# Tuning a minibinder against an AsnC-type protein

The target is an HTH asnC-type domain-containing protein from Pseudomonadota. Its binding site combines an exposed strand, a neighbouring helix and nearby loops.

Target sequence: MTDSILDKADCRILSLLQRDCLLPAETIAEKIGLSASSVLRRVKKLRGDGVIRGQVAVVDTNKLGVHLTFVTVLEIVKEQKEQLAKLQYWLTHEISVQQAFYTTGSADLYLIVVAANVESYNDVTQRLVAANPIIRRVTTNVTLQTFKKGIFVPTNHDYDSLPR

Starting minibinder, 79 residues: RSRALARIKSLTKSEDGKSAQLTFTFAGDDDDDDDDPTPHGPEEIERNDDGSITYREDWTFKNRKTGRELAFSFVSTVR

In silico complex, binder last:
């Protein structure tokens, strides 16, 4: 159903821009067989419609001294909806929490926490549990290696290009 | 105020990126003698095919003033 508002060219543009948002419209036009003016019009509409929500620099965490990543799993006390909203707010505003997911399954939340060192990580977990009494268990999984970390959203063009 | 929690004292990753050794401390050693942690483990979870061992170490705390129960679990792999 998402295809009903995005055509094939829009998907190809989105695929290219997610790989390099600085690509000139002329370069995109050459790759997808449209005029540069058509590409510019489509990109403006994609931004105006909120399909393209923004653009940001992607930085290397190790070069900034942020060497550790933890997969932190939370179990919470059930049936405290106001406290869950407070936890969501806290997680949204904690800069060391890169991602946070409220999930199905045996655990309740999965976090991606980045830290320069173990002391910084301990500080995050200390502040987390102090501010959020709904939490009854914090499970820390040490990330041995980061195989992939990204925000790319596949389009129908990307799926059609997959090898078998 | 008491800040009972298990803390990672050191984390050392192997050069091949396949294991990490953890050591621990807890806040009760420094801050409050009333909230001593209860250790559980380490418990071997799995012997991996490459000879490494995945383990879990648990620490449970009870705040004597509020009755709050809080657990910290750490999961890592050692060779």
């Amino acid at each position: 159903m998402t295809d009903s508002i995005l055509d094939k060219a829009d998907c190809r543009i989105l695929s290219l821009l997610q790989r390099d948002c600085l690509l000139p419209a002329e370069t995109i036009a050459e790759k997808i067989g449209l005029s540069a003016s058509s590409v510019l019009r489509r990109v403006k509409k994609l931004r105006g419609d909120g399909v393209i929500r923004g653009q940001v620099a992607v930085v290397d965490t190790n070069k900034l001294g942020v060497h550790l990543t933890f997969v932190t799993v939370l179990e919470i006390v059930k049936e405290q909806k106001e406290q869950l909203a407070k936890l969501q707010y806290w997680l949204t505003h904690e800069i060391s929490v890169q991602q946070a997911f409220y999930t199905t399954g045996s655990a309740d939340l999965y976090l991606i926490v980045v830290a320069a060192n173990v002391e910084s990580y301990n500080d995050v977990t200390q502040r987390l549990v102090a501010a959020n009494p709904i939490i009854r268990r914090v499970t820390t999984n040490v990330t041995l290696q980061t195989f992939k970390k990204g925000i790319f959203v596949p389009t129908n063009h990307d799926y059609d290009s997959l090898p078998r | 105020r008491s800040r009972a929690l298990a803390r990672i004292k050191s984390l050392t990753k192997s050069e091949d990126g396949k294991s990490a050794q953890l050591t621990f401390t807890f806040a009760g050693d420094d801050d409050d003698d009333d909230d001593d942690p209860t250790p559980h483990g380490p418990e071997e979870i799995e012997r991996n095919d490459d000879g490494s061992i995945t383990y879990r170490e648990d620490w449970t705390f009870k705040n004597r003033k509020t009755g709050r129960e809080l657990a910290f679990s750490f999961v890592s792999t050692v060779r």

All structures and binding effects here are computed predictions, not measurements.

## Step 1: K9E

Q: Is K9E expected to enhance or reduce affinity?

A: It is expected to do neither. Either side chain only grazes target V118, which may be why reversing the charge matters so little. The starting design stays.

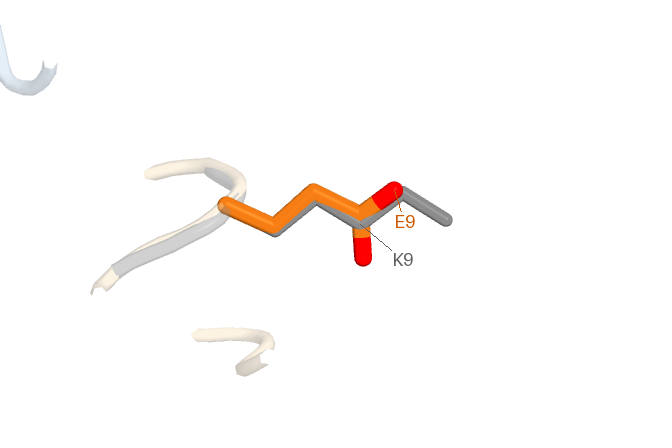
K9E, with the old side chain gray and the new orange; target residues, blue elsewhere, are too distant to draw. Each close-up shows one of several predicted models, with close polar atoms joined by dashes; the discussion ignores those that don't recur across predictions.

## Step 2: L11A

Q: Does L11A raise predicted binding?

A: No, it lowers it sharply. In the binder's first strand, L11 nestles against target F70, V118 and V142. Alanine merely brushes V118, and binder I8 loses F70 too, suggesting that this hydrophobic patch needs a larger side chain. Leucine stays.

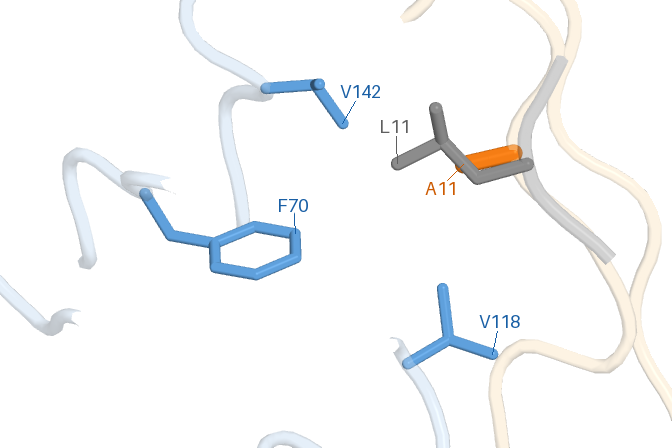
L11A beside target F70, V118 and V142.

## Step 3: K18R

Q: My budget only covers predicted improvements. Does K18R qualify?

A: It doesn't; predicted binding is flat. This binder loop position remains positive and only skims target L144. The substitution is dropped.

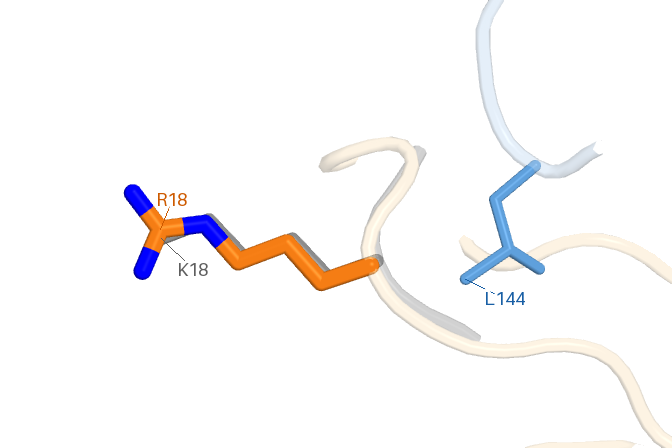
K18R beside target L144.

## Step 4: D33P, A71L and F72Q

Q: Is the target predicted to be held less tightly after these substitutions?

A: No, more tightly, making this the best design so far. In the binder's sixth strand, L71 keeps alanine's backbone hydrogen bonds to target R136 and V138 and its contact with R137. Q72 gives up phenylalanine's packing against target V129 and V138, while loop position 33 has no lasting contact either way. These contacts don't explain the gain.

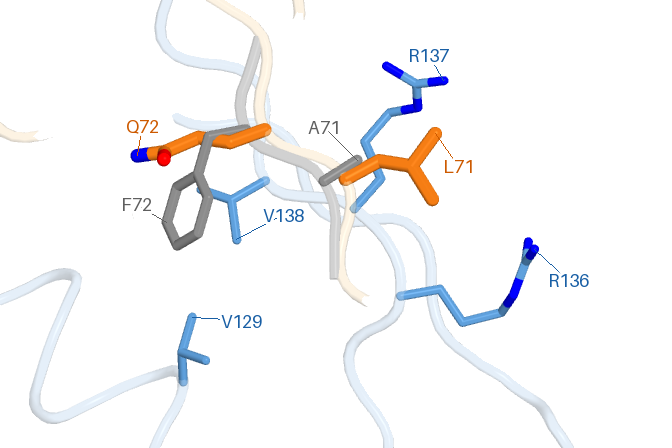
A71L and F72Q with target V129, R136, R137 and V138.

## Step 5: I8K, L22I and R56M

Q: What do these substitutions do to predicted affinity?

A: They lower it greatly and are discarded. Beforehand, binder I8 sits against target F70, V118 and Y121, binder L22 meets target V142, and binder R56 has no stable partner. The variant cannot be placed reliably, so its contacts are unknown. Burying lysine's charge in a hydrophobic patch is one plausible cause.

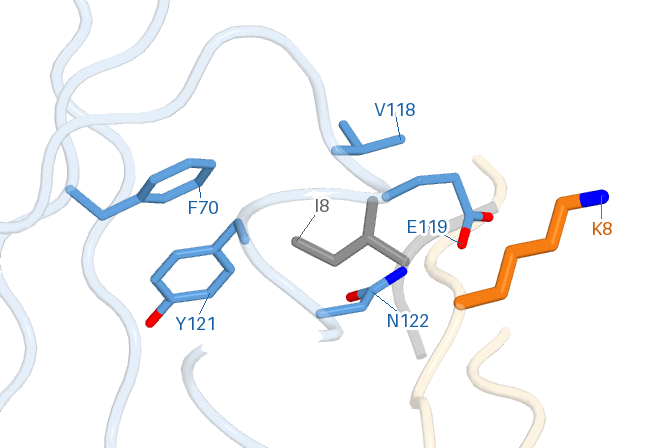
I8K overlaid on the earlier pose, near target F70, V118 and Y121.

## Step 6: L71P

Q: Is L71P expected to enhance or reduce affinity?

A: It is expected to reduce it severely. Proline lacks a backbone amide hydrogen, and the bond to target R136 disappears while that to V138 survives. Binder R68 also loses target V129, N132 and P133. Disrupted strand pairing is the likely cause, and L71 stays.

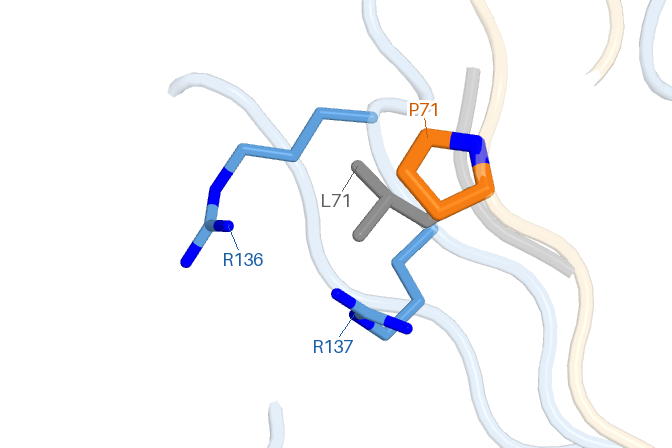
L71P beside target R136 and R137.

## Step 7: E69M, Q72M and S73V

Q: Do these substitutions raise predicted binding?

A: No, they lower it and are dropped. Binder positions 69 and 72 remain marginal contacts. V73 preserves the strand pairing but lacks serine's hydroxyl, which bonds to target R137. Binder D58's salt bridge to R137 also goes, as do binder R68's bonds to target V129 and N132. These polar losses may be responsible.

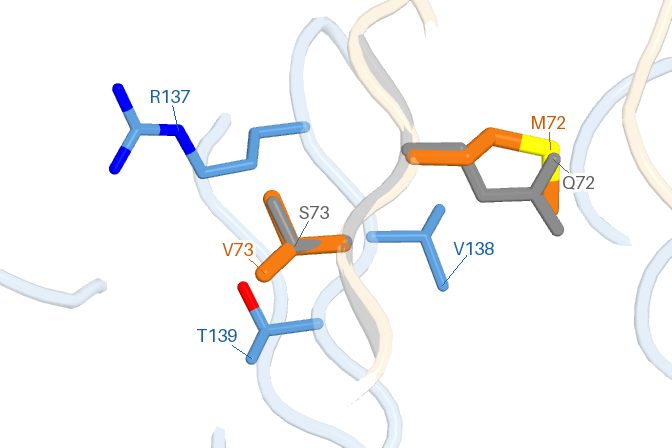
S73V and Q72M with target R137, V138 and T139.

## Step 8: R3F

Q: If I can only afford predicted gains, does R3F qualify?

A: It does; predicted binding rises, and F3 is kept. In the binder's opening loop, arginine only grazes target Q126. Now F3 and binder L5 both form backbone hydrogen bonds with Q126, replacing one from binder R7. Phenylalanine may help by settling the loop against the target's helix.

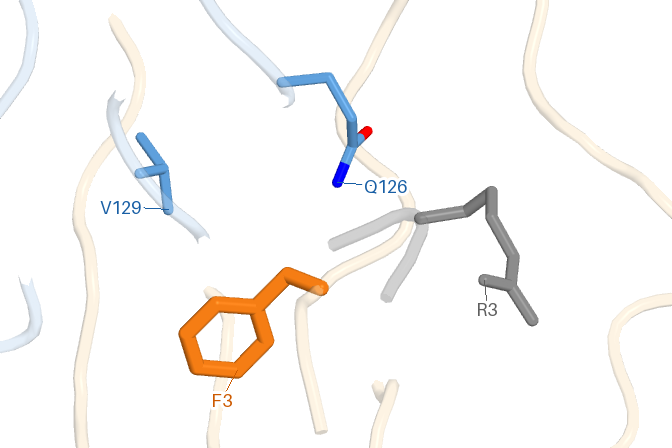
R3F with target Q126 and V129.

## Step 9: S19T, P37I and R56E

Q: Is the target predicted to be bound less tightly after these changes?

A: No, more tightly, and all three carry forward. In the binder's fifth strand, R56 puts a positive charge near target R137, whereas glutamate forms a salt bridge with it. That is the likeliest contributor, though it isn't tested alone. Binder position 19 still skims target L144, and 37 stays off the interface.

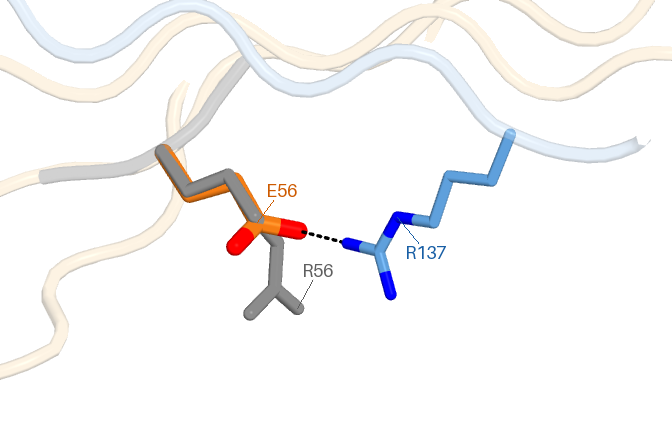
R56E beside target R137.

## Step 10: A4L, K13F and R68I

Q: What happens to predicted affinity with these substitutions?

A: It falls, so none is kept. Binder F13 trades lysine's hydrogen bond to the target's T143 backbone for packing against target L68, V142 and L144. Binder I68 loses arginine's bonds to the backbone of target V129 and N132, and position 4 loses its faint touch on target Q126. The added packing apparently cannot cover the losses.

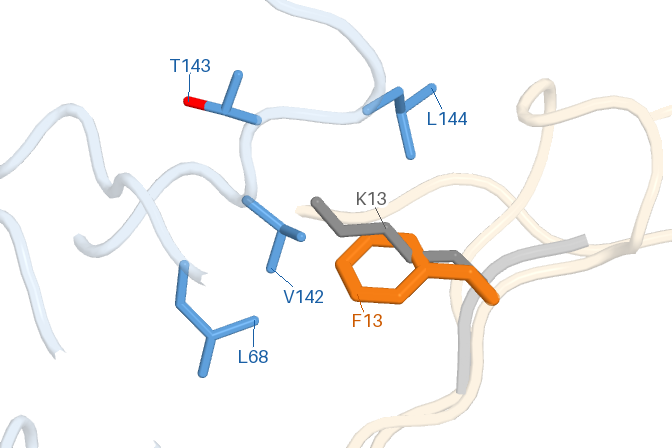
K13F with target L68, V142, T143 and L144.

## Step 11: I8Q, D16S and F74S

Q: Is this combination expected to enhance or reduce affinity?

A: It is expected to reduce it steeply, and is discarded. Binder Q8 keeps the backbone bond to target N122 but loses F70 and V118. Binder S74 scarcely reaches target T140, where phenylalanine rested, and loop position 16 stays peripheral. Stripping hydrophobic bulk from two interface positions probably does the damage.

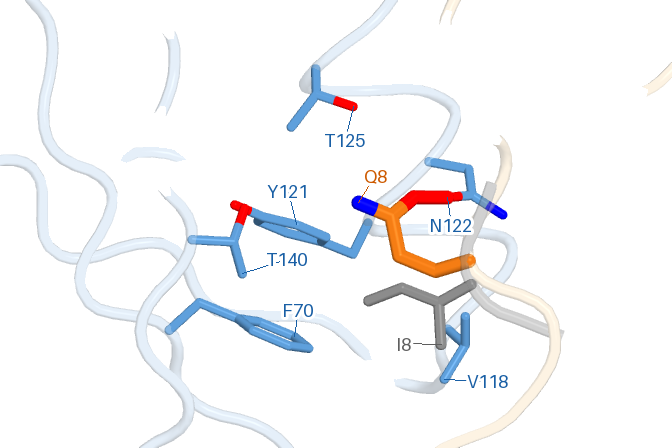
I8Q with target F70, V118, Y121 and N122.

## Step 12: S2E, L71A and S73K

Q: Do these substitutions raise predicted binding?

A: They don't; they lower it and are dropped. Binder K73 replaces a hydrogen bond to target R137 with a probably repulsive positive charge, and binder E56's salt bridge gives way to one from D58. Binder E2 loses serine's contact with target A130, while A71 keeps leucine's contacts.

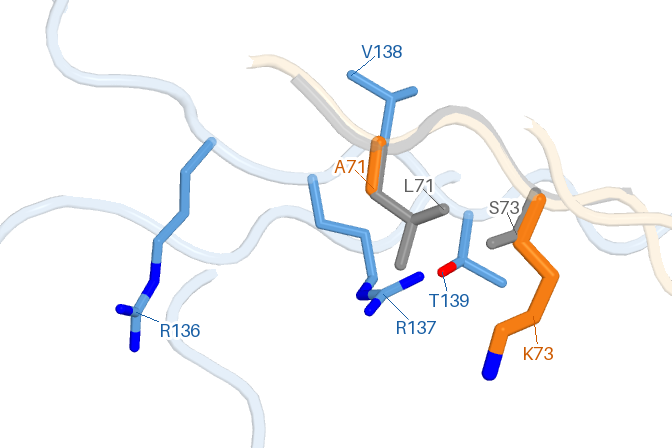
S73K and L71A with target R136, R137, V138 and T139.

## Step 13: L22I, R68K and L71A

Q: I'm only paying for predicted improvements. Does this set qualify?

A: No; predicted binding goes down, so it is set aside. Binder I22 and A71 preserve their predecessors' contacts. Binder K68, however, loses the bonds to target V129 and N132 and only brushes P133. Arginine's branched hydrogen-bonding tip may matter more here than charge alone.

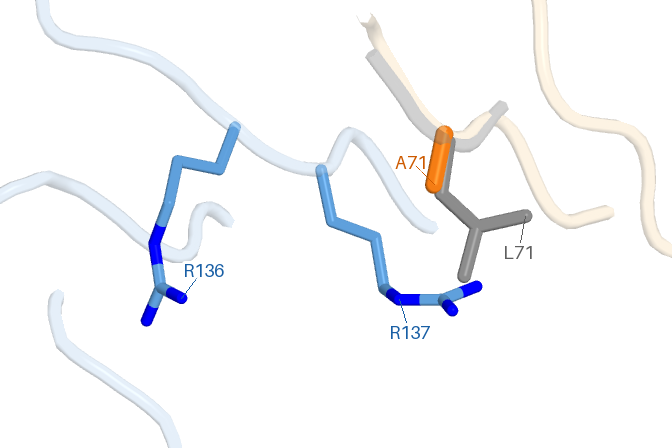
L71A beside target R136 and R137.

## Step 14: L70Q

Q: Is the target predicted to be held less tightly after L70Q?

A: Yes, less tightly, so leucine stays. In the binder's sixth strand, it lies against target V129, I135 and R136. Glutamine keeps V129 and bonds to R136's backbone but loses I135, and the binder's opening loop sheds contacts too. This spot seems to prefer a nonpolar side chain.

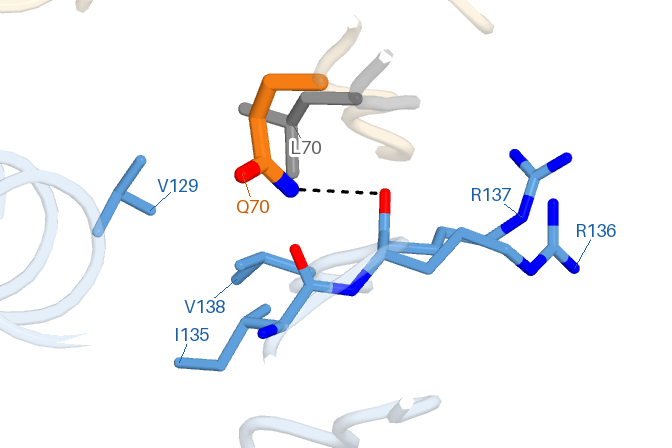
L70Q with target V129, I135 and R136.

## Step 15: F3R, T25E and I37V

Q: What do these substitutions do to predicted affinity?

A: They lower it and are not kept. Restoring arginine removes the backbone bonds from binder positions 3 and 5 to target Q126. Binder positions 25 and 37 have no lasting contact either way, so the reversal of step 8 is the likeliest cause.

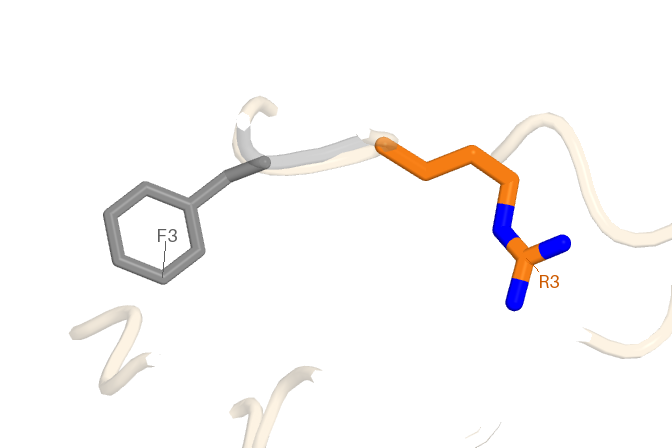
F3R, with the old binder overlaid on the new pose and no target residue near enough to draw.

## Step 16: R7S, I8Y and L22V

Q: Are these substitutions expected to enhance or reduce affinity?

A: They are expected to reduce it, and are dropped. Binder S7 loses arginine's salt bridge to target E119, and the shorter V22 no longer reaches target V142. Binder Y8 keeps isoleucine's contacts and adds target T140, but the opening loop loses some of its hold. The individual effects can't be separated.

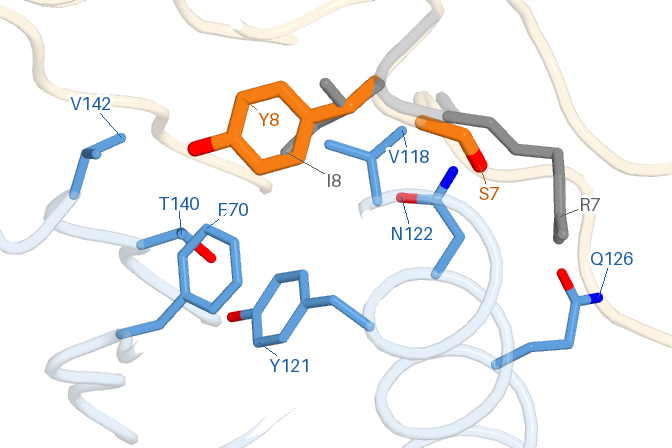
I8Y and R7S with target F70, V118, Y121, N122 and T140.

## What this target wants from a binder

The best design overall carries R3F, S19T, D33P, P37I, R56E, A71L and F72Q. It is predicted to bind far better than the start, with a confidently modelled interface.

Final sequence: RSFALARIKSLTKSEDGKTAQLTFTFAGDDDDPDDDITPHGPEEIERNDDGSITYEEDWTFKNRKTGRELLQSFVSTVR

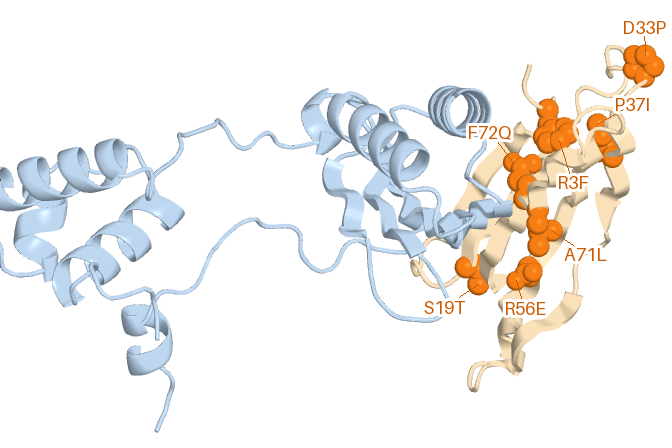
The final complex, with the target pale blue, the binder pale orange and changed side chains as orange spheres.

The predictions favor a binder strand whose positions 71, 73 and 75 pair with the target's backbone from R136 to V142. Around it, they favor substantial hydrophobic side chains: binder I8, L11 and L22 over the patch containing target F70, V118 and V142, binder L70 against target V129 and I135, and binder F74 on target T140. Binder F3 appears to help seat the opening loop on target Q126.

The polar preferences rest on combined substitutions, so they are less certain: binder E56 and S73 for target R137, binder R7 for target E119, and binder R68 for the target backbone at V129 and N132.

The predictions argue against proline at binder position 71, small or polar residues at the hydrophobic anchors, and positive charge beside target R137.